# Substitutions in an antibody Fv against ribosomal protein bL19

The target was large ribosomal subunit protein bL19 from Limosilactobacillus reuteri.

Target sequence: MRQNKLIEKITASQLRDDIPEFRAGDTVRVHARIVEGSRERIQMFEGVVIKRHGAGISATYTVRKISNGVGVERTFPVHSPRVDKIDVLRYGRVRRAKLYYLRERTGKATRIAERRRDN

Starting Fv, numbered sequentially along each chain: VH: QVQLVQSGAEVKKPGASVKVSCKAFGYTSIHFDIHWVRQAPGQGLEWVGWIRIKNGKTNYAQKFQGRVTMTRDTSISTAYMELSRLRSDDTAVYYCARASRLNPKKIIWGQGTMVTVSS VL: DIQMTQSPSSVSASVGDRVTIACRASESIYGSLNWYQQRPGKAPQLLIYASFVLHSGVPSRFSGSGSGTDFTLTINSLQPEDFATYYCQQDYLDPWTFGGGTKLEIK

A model of the two together, with the target as the first chain:
């Protein structure tokens, strides 16, 4: 068996197909499963996705929150088996503000909103 | 789109066993659990347990330990719940529900299977 | 197991009314609370997940709030199609546990 074909087979079987749709700007709550002896519990990290990058098994995303005035960031593999659940709580503020702003329609403010290419 | 179809209604005598099936149509992912939830006539919802499709691992509510067995056959996208030593208070509609562990908002329910236990 | 206590057990209300249903967990579930609507003879349907996030296709008259142990479902302008039984459910830890349900009846 050629090693490239075995590696491709192993990698494909590790990919998740139930990853929520989310991108930079969205607010998520990541639930990491922690095993303590015979018990399991959930450690959460809730914040704004600031980066989602990579492809396949090496894909990652970074979540940032403000805790007592301090920025805290964590990077998670997209396909990590240790992430139990990802709640997508909100669309990014820019996207919501852009939609609301376009609904209200003002001249100069409309021009500023249209220059950005973020979601 | 994914749909869950359950086996038909069953009438059983006390002491017998029943095996309810839950077949997934559409998409066959291994990254979800099949939960079983029952509802006695006029009553609320009661969790029976789950089976993880990926590896067949199960977790049963304590009330059903020793009486319930959950299995799956991934080749036909079907999960099963077998309840033994039936009692009249096991009379209920039994639902299967597909829950993505990672993305809980994608829950899908079967139509339910009425199981009647009477002499 | 995490016990879910839901109140009231039934509500009688008119179209256009505001209805509030409470759900309390026996220990913190943080925000891992779902709300279901169930019509007679039908499977439960997800309304709200993560305490407050509306499921796809759910009208904006439905809202959820709360965290920790105390949660609320609110229907701001009751419609005839809202006649159903409502269940809260926690998915923080196994086993899933459900509130006892609230039957909403239209006067």
């Amino acid at each position: 068996m050629r090693q490239n074909k075995l590696i491709e087979k192993i990698t494909a079987s590790q990919l998740r197909d139930d990853i929520p749709e989310f991108r930079a700007g969205d607010t998520v709550r990541v639930h990491a499963r922690i095993v303590e002896g015979s018990r399991e519990r959930i450690q959460m990290f809730e914040g704004v996705v600031i980066k989602r990058h990579g492809a396949g098994i090496s894909a990652t995303y970074t979540v940032r929150k403000i805790s007592n005035g301090v920025g805290v960031e964590r990077t998670f593999p997209v396909h990590s088996p240790r992430v139990d659940k990802i709640d997508v709580l909100r669309y990014g503020r820019v996207r919501r503000a852009k939609l609301y702003y376009l609904r209200e329609r003002t001249g100069k403010a409309t021009r500023i909103a249209e220059r950005r290419r973020d979601n | 789109q994914v749909q869950l179809v359950q086996s038909g209604a069953e009438v059983k005598k006390p002491g017998a066993s029943v095996k309810v099936s839950c077949k997934a149509f559409g998409y066959t992912s291994i990254h979800f659990d099949i939960h079983w939830v029952r509802q006695a006539p006029g009553q609320g919802l009661e969790w029976v347990g789950w089976i993880r499709i990926k590896n067949g691992k199960t977790n049963y509510a304590q009330k059903f330990q020793g009486r319930v067995t959950m299995t799956r056959d991934t080749s036909i996208s079907t999960a099963y719940m077998e309840l033994s030593r039936l009692r009249s208070d096991d009379t209920a509609v039994y639902y299967c529900a597909r829950a993505s562990r990672l993305n809980p908002k994608k829950i899908i329910w079967g139509q339910g299977t009425m199981v009647t236990v009477s002499s | 197991d995490i016990q879910m206590t839901q109140s009231p057990s039934s509500v009688s209300a008119s179209v256009g009314d505001r209805v509030t249903i409470a759900c309390r967990a026996s220990e913190s579930i943080y925000g891992s609370l779902n709300w279901y609507q169930q019509r007679p003879g039908k499977a439960p349907q997800l309304l709200i997940y993560a305490s407050f996030v509306l499921h796809s296709g759910v009208p904006s008259r439905f809202s959820g709030s709360g965290s920790g142990t105390d949660f609320t479902l609110t229907i701001n302008s009751l419609q005839p199609e809202d006649f159903a039984t409502y269940y809260c459910q926690q998915d923080y830890l196994d086993p899933w546990t459900f509130g006892g349900g609230t039957k909403l009846e239209i006067k």

All structures and binding outcomes described here were computed rather than measured.

## 1. VH proline 104 to threonine and VL tyrosine 30 to asparagine

If both substitutions were made, the prediction ran, the Fv would bind better than the starting design. VH Pro104 had packed against target Lys85 and VL Tyr30 against target Met44, whereas their replacements only grazed the surface. The backbone of neighboring VL Gly31, however, gained a hydrogen bond to target Arg29. Neither substitution could be credited alone, and both entered the baseline.

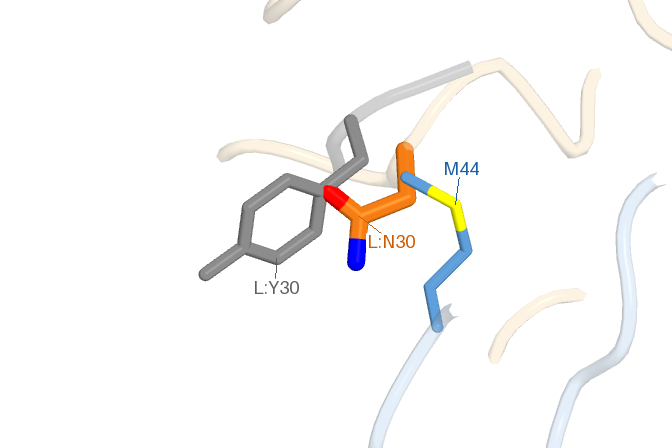
VL tyrosine 30 to asparagine beside target Met44, with the old side chain gray, the new one orange and the target blue. Here and below, any dashes link polar atoms that lie close in one sampled model; the discussion ignores those that don't recur across predictions.

## 2. VL tryptophan 96 to valine

The variant bearing this substitution was predicted to engage the target about as tightly as the baseline. Neither side chain made a lasting target contact from this CDR-L3 position, suggesting that recognition did not need the large ring. Tryptophan was retained.

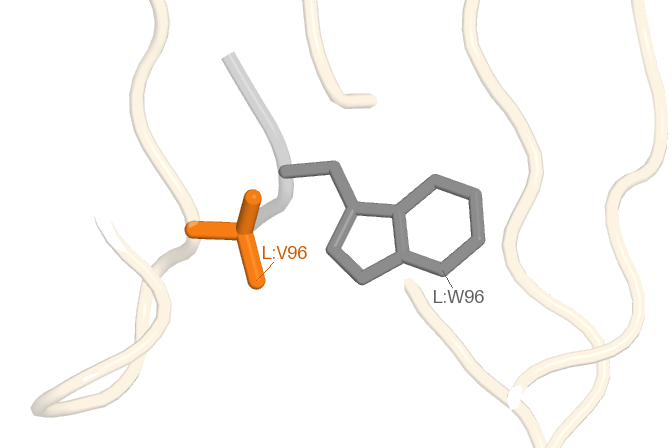
VL tryptophan 96 to valine, with no target residue near enough to draw.

## 3. VH asparagine 103 to leucine and VL serine 32 to glutamine

What was modeled here was a double substitution, and it appeared to impair binding severely. VH Asn103 had rested against target Pro20, and VL Ser32 had hydrogen-bonded to target Lys85. The variant could not be placed reliably on the target, so its contacts offered no explanation. Both substitutions were discarded.

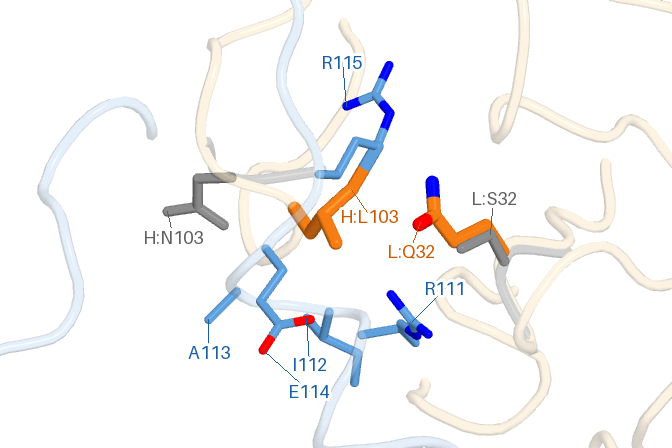
VH asparagine 103 to leucine and VL serine 32 to glutamine near target Arg111 through Arg115, with the old binder superposed on the new pose.

## 4. VH threonine 28 to isoleucine

This substitution could be thought of as an upgrade to predicted binding. Neither side chain touched the target consistently, so the benefit was presumably indirect. In CDR-H3, VH Asn103 gained a hydrogen bond to the backbone of target Asp18, VH Arg101 packed against target Asp84, and VH Leu102 shifted its packing from target Asp84 to Ile86. Isoleucine joined the baseline.

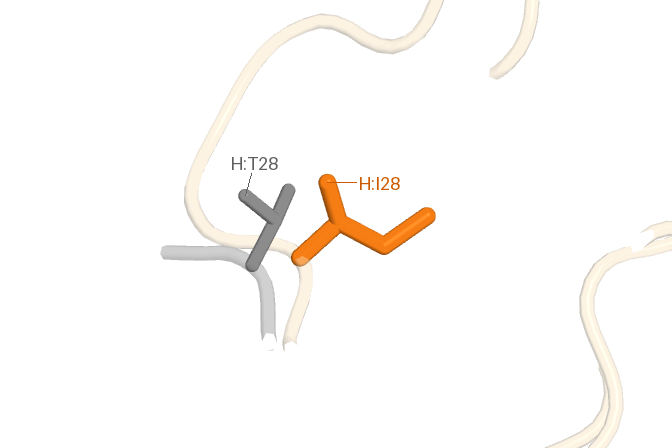
VH threonine 28 to isoleucine, with no target residue in drawing range.

## 5. VL proline 95 to threonine

Relative to the baseline, this substitution seemed to favor modeled complex formation slightly. The position itself made no persistent contact, but adjacent VL Asp94 gained a salt bridge to target Arg33 while approaching the like charge of target Glu40. The VL Asp91 backbone also hydrogen-bonded to target Lys85. Removing proline's ring may have let CDR-L3 adjust. Threonine was carried forward.

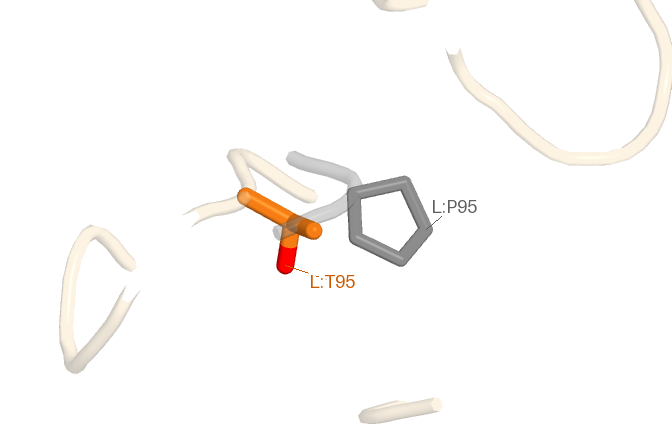
VL proline 95 to threonine, with no target residue close enough to show.

## 6. VH phenylalanine 32 to asparagine

If this substitution was made, the Fv was expected to bind about equally well. The ring had packed against target Asp18, which asparagine scarcely reached. VH Ile30, His31 and Lys54 gained contacts with target Ser13, perhaps offsetting losses at target Arg16 and Asp18. Phenylalanine stayed.

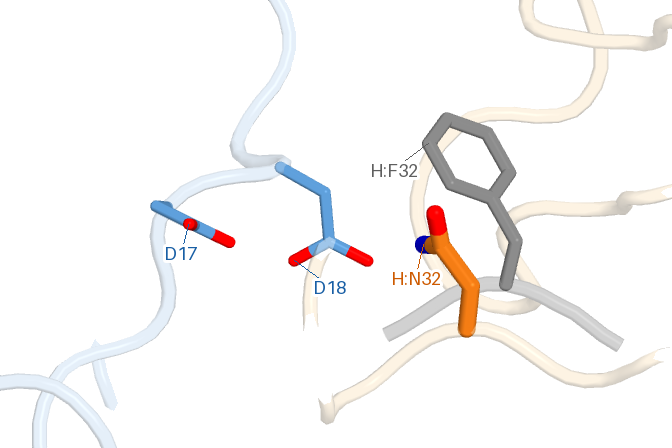
VH phenylalanine 32 to asparagine beside target Asp17 and Asp18.

## 7. VH asparagine 103 to valine and VL leucine 93 to tyrosine

The variant bearing both substitutions was predicted to engage the target far less tightly than the baseline. VH Val103 still packed against target Pro20 but, lacking an amide side chain, lost the hydrogen bond to the backbone of target Asp18. VL Tyr93 only brushed target Ile42, where leucine had made a hydrophobic contact. Either loss could have been responsible, and neither substitution was kept.

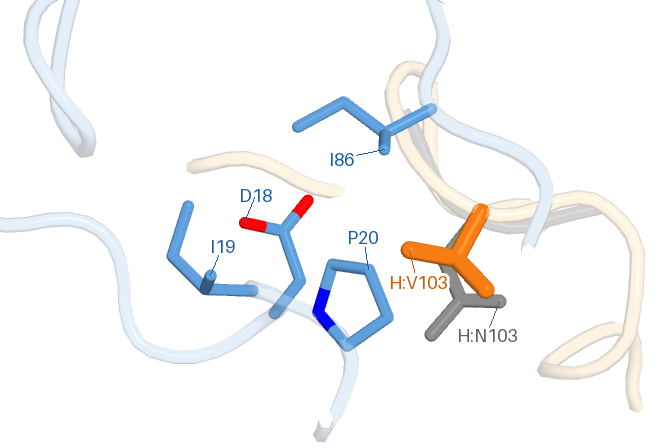
VH asparagine 103 to valine among target Asp18, Ile19, Pro20 and Ile86.

## 8. VL asparagine 30 to glutamine

The change modeled here lengthened the side chain by a methylene, and it appeared to enhance binding slightly. Asparagine by now lay against target Met44. Glutamine preserved that packing and added a hydrogen bond to the backbone of target Ile42, probably through its longer reach. It entered the baseline.

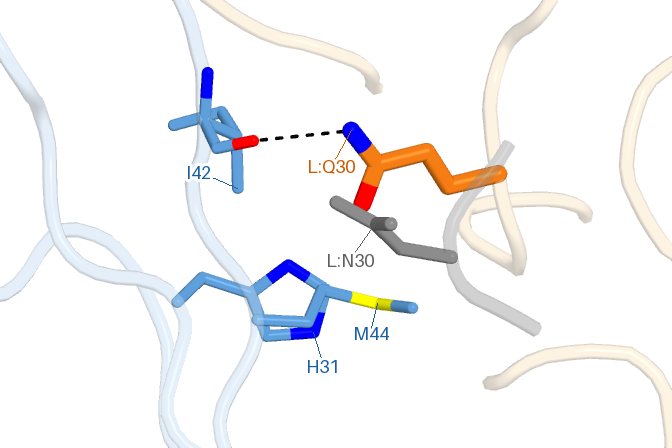
VL asparagine 30 to glutamine beside target His31, Ile42 and Met44.

## 9. VH tyrosine 27 to aspartate

This substitution could be regarded as roughly neutral for predicted binding. Tyrosine had both packed against and hydrogen-bonded to target Asp17, whereas aspartate placed a like charge beside it. The contacts did not explain why this was tolerated. Tyrosine was retained.

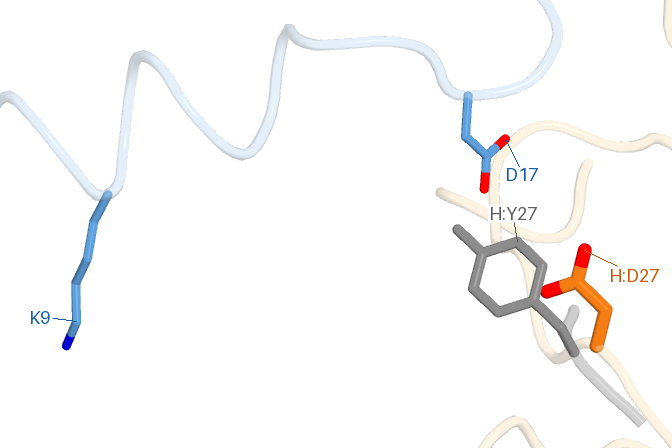
VH tyrosine 27 to aspartate near target Lys9 and Asp17.

## 10. VH arginine 101 to methionine

Relative to the baseline, this substitution seemed to disfavor modeled complex formation. Arginine had lain against target Asp84 and formed a salt bridge with it, while methionine only skimmed the area. Nearby contacts with target Asp18 also disappeared. The ion pair apparently outweighed arginine's proximity to the positive target Arg16 and Arg33, and arginine stayed.

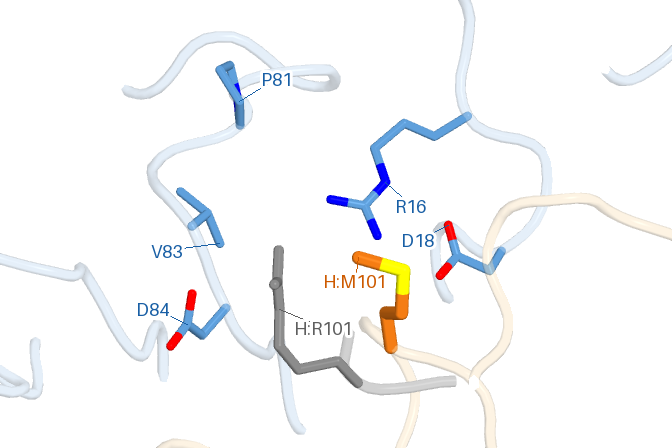
VH arginine 101 to methionine among target Arg16, Asp18, Pro81, Val83 and Asp84.

## 11. VH lysine 105 to glutamine

If this substitution was made, the Fv was predicted to bind about as well as before. Lysine had only grazed target Tyr91, and glutamine made no lasting contact. VH Tyr27 and Ile28 gained hydrogen bonds to target Thr11, while VL Gln30 and Tyr92 lost theirs to the backbone of target Ile42, possibly an even exchange. The baseline stood.

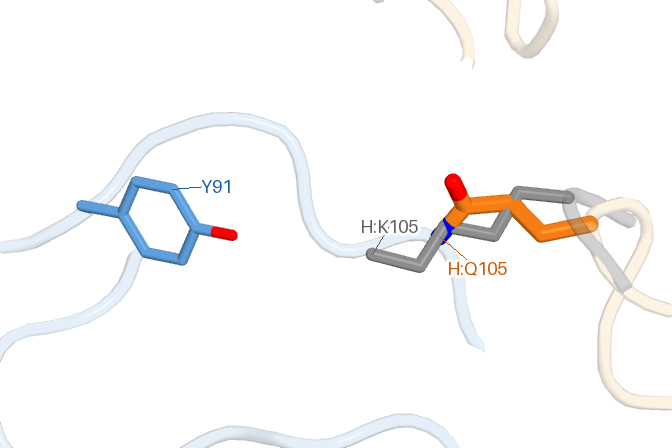
VH lysine 105 to glutamine near target Tyr91.

## 12. VH isoleucine 53 to proline

The variant bearing proline was computed to engage the target about as tightly as the baseline. Neither residue held a target contact from this CDR-H2 position, which probably explained the tolerance. Proline was not adopted.

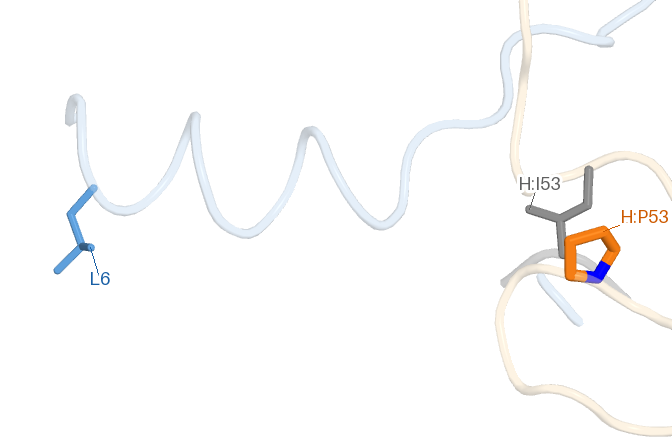
VH isoleucine 53 to proline near target Leu6.

## 13. VH isoleucine 30 to valine and VL alanine 50 to aspartate

These substitutions were modeled together, and they appeared to impair binding greatly. VL Ala50 had packed against target Asp87. Aspartate gained a salt bridge to target Arg29 but pressed its negative charge against target Asp87, and VL Val53 lost its packing against target Leu89. VH Val30 gave up only a glancing contact with target Ser13. Repulsion seemed the likelier cause, although no variant isolated it. Both substitutions were dropped.

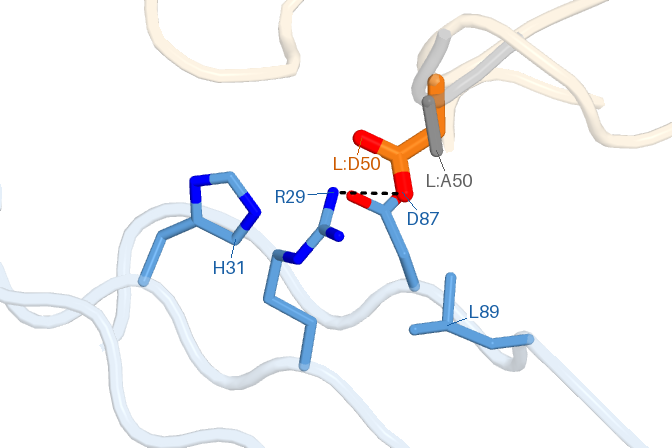
VL alanine 50 to aspartate among target Arg29, His31, Asp87 and Leu89.

## 14. VH serine 29 to asparagine and VH leucine 102 to histidine

This pair could be thought of as about neutral for predicted binding. VH Leu102 had nestled among target Arg16, Asp18, Ile19, Val83, Lys85 and Ile86. Histidine lost the packing against target Val83, Lys85 and Ile86 but kept the backbone pairing with the last, and hydrogen-bonded to target Arg16, Asp18 and Asp84. VH Asn29, like serine, bonded to target Asp17, now through that residue's backbone. Polar contacts may have compensated for lost packing. The baseline was unchanged.

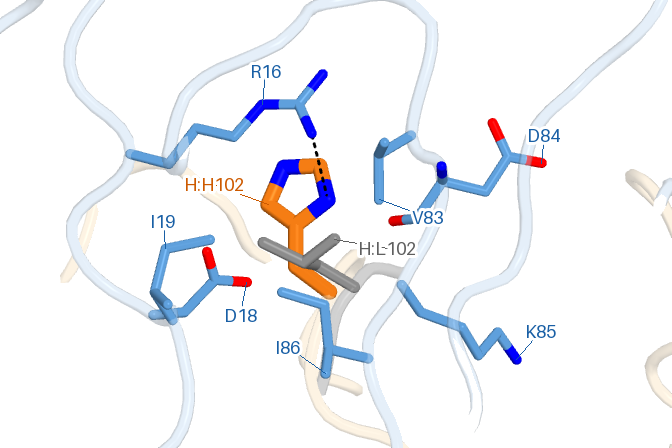
VH leucine 102 to histidine among target Arg16, Asp18, Ile19 and Val83 through Ile86.

## 15. VH isoleucine 53 to valine

Relative to the baseline, this substitution seemed to leave modeled complex formation essentially unaffected. Like isoleucine and proline, valine made no persistent target contact, and shifts elsewhere brought no evident net benefit. Isoleucine remained.

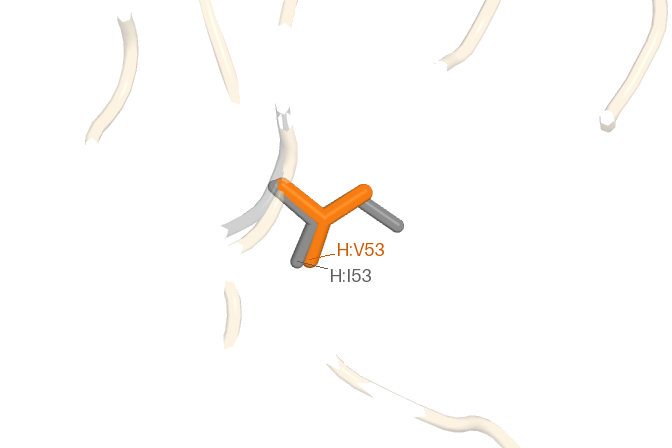
VH isoleucine 53 to valine, with the old binder superposed on the new pose and no target residue near enough to draw.

## The final design

The best design was variant 8, predicted to bind far better than the start through a confidently modeled interface. It carried VH threonine 28 to isoleucine, VH proline 104 to threonine, VL tyrosine 30 to glutamine and VL proline 95 to threonine.

Final Fv: VH: QVQLVQSGAEVKKPGASVKVSCKAFGYISIHFDIHWVRQAPGQGLEWVGWIRIKNGKTNYAQKFQGRVTMTRDTSISTAYMELSRLRSDDTAVYYCARASRLNTKKIIWGQGTMVTVSS VL: DIQMTQSPSSVSASVGDRVTIACRASESIQGSLNWYQQRPGKAPQLLIYASFVLHSGVPSRFSGSGSGTDFTLTINSLQPEDFATYYCQQDYLDTWTFGGGTKLEIK

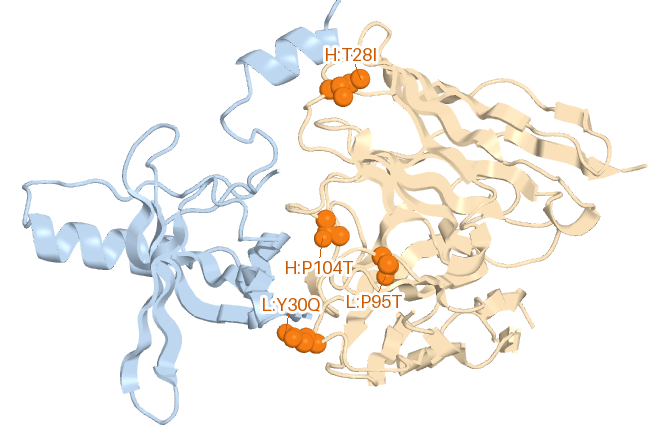
The final complex, with the target pale blue, the binder pale orange and side chains differing from the start as orange spheres.

## What bL19 wanted from a binder

The predictions favored a CDR-H3 spanning the target's Arg16 to Pro20 loop and the strand beginning at its Asp84. Arginine at VH 101 supplied a positive partner for target Asp84. Leucine at VH 102 packed against both segments and paired its backbone with target Ile86, although histidine was tolerated alongside another substitution. Asparagine at VH 103 offered an amide to the backbone of target Asp18.

In VL, the predictions favored glutamine at 30, long enough to reach the backbone of target Ile42. The best model also placed VL Asp91 and Asp94 opposite target Lys85 and Arg33, with hydrophobic packing by VL Phe52 and Val53 on target Leu89 and by VL Tyr92 and Leu93 on target Ile42. VH Ile28 and VL Thr95 appeared to help indirectly.

The predictions argued against removing the charge at VH 101. With less certainty, because the evidence came from paired substitutions, they also argued against aliphatic side chains at VH 103, larger ones at VL 32 and 93, and an acid in place of the small, neutral VL Ala50 beside target Asp87.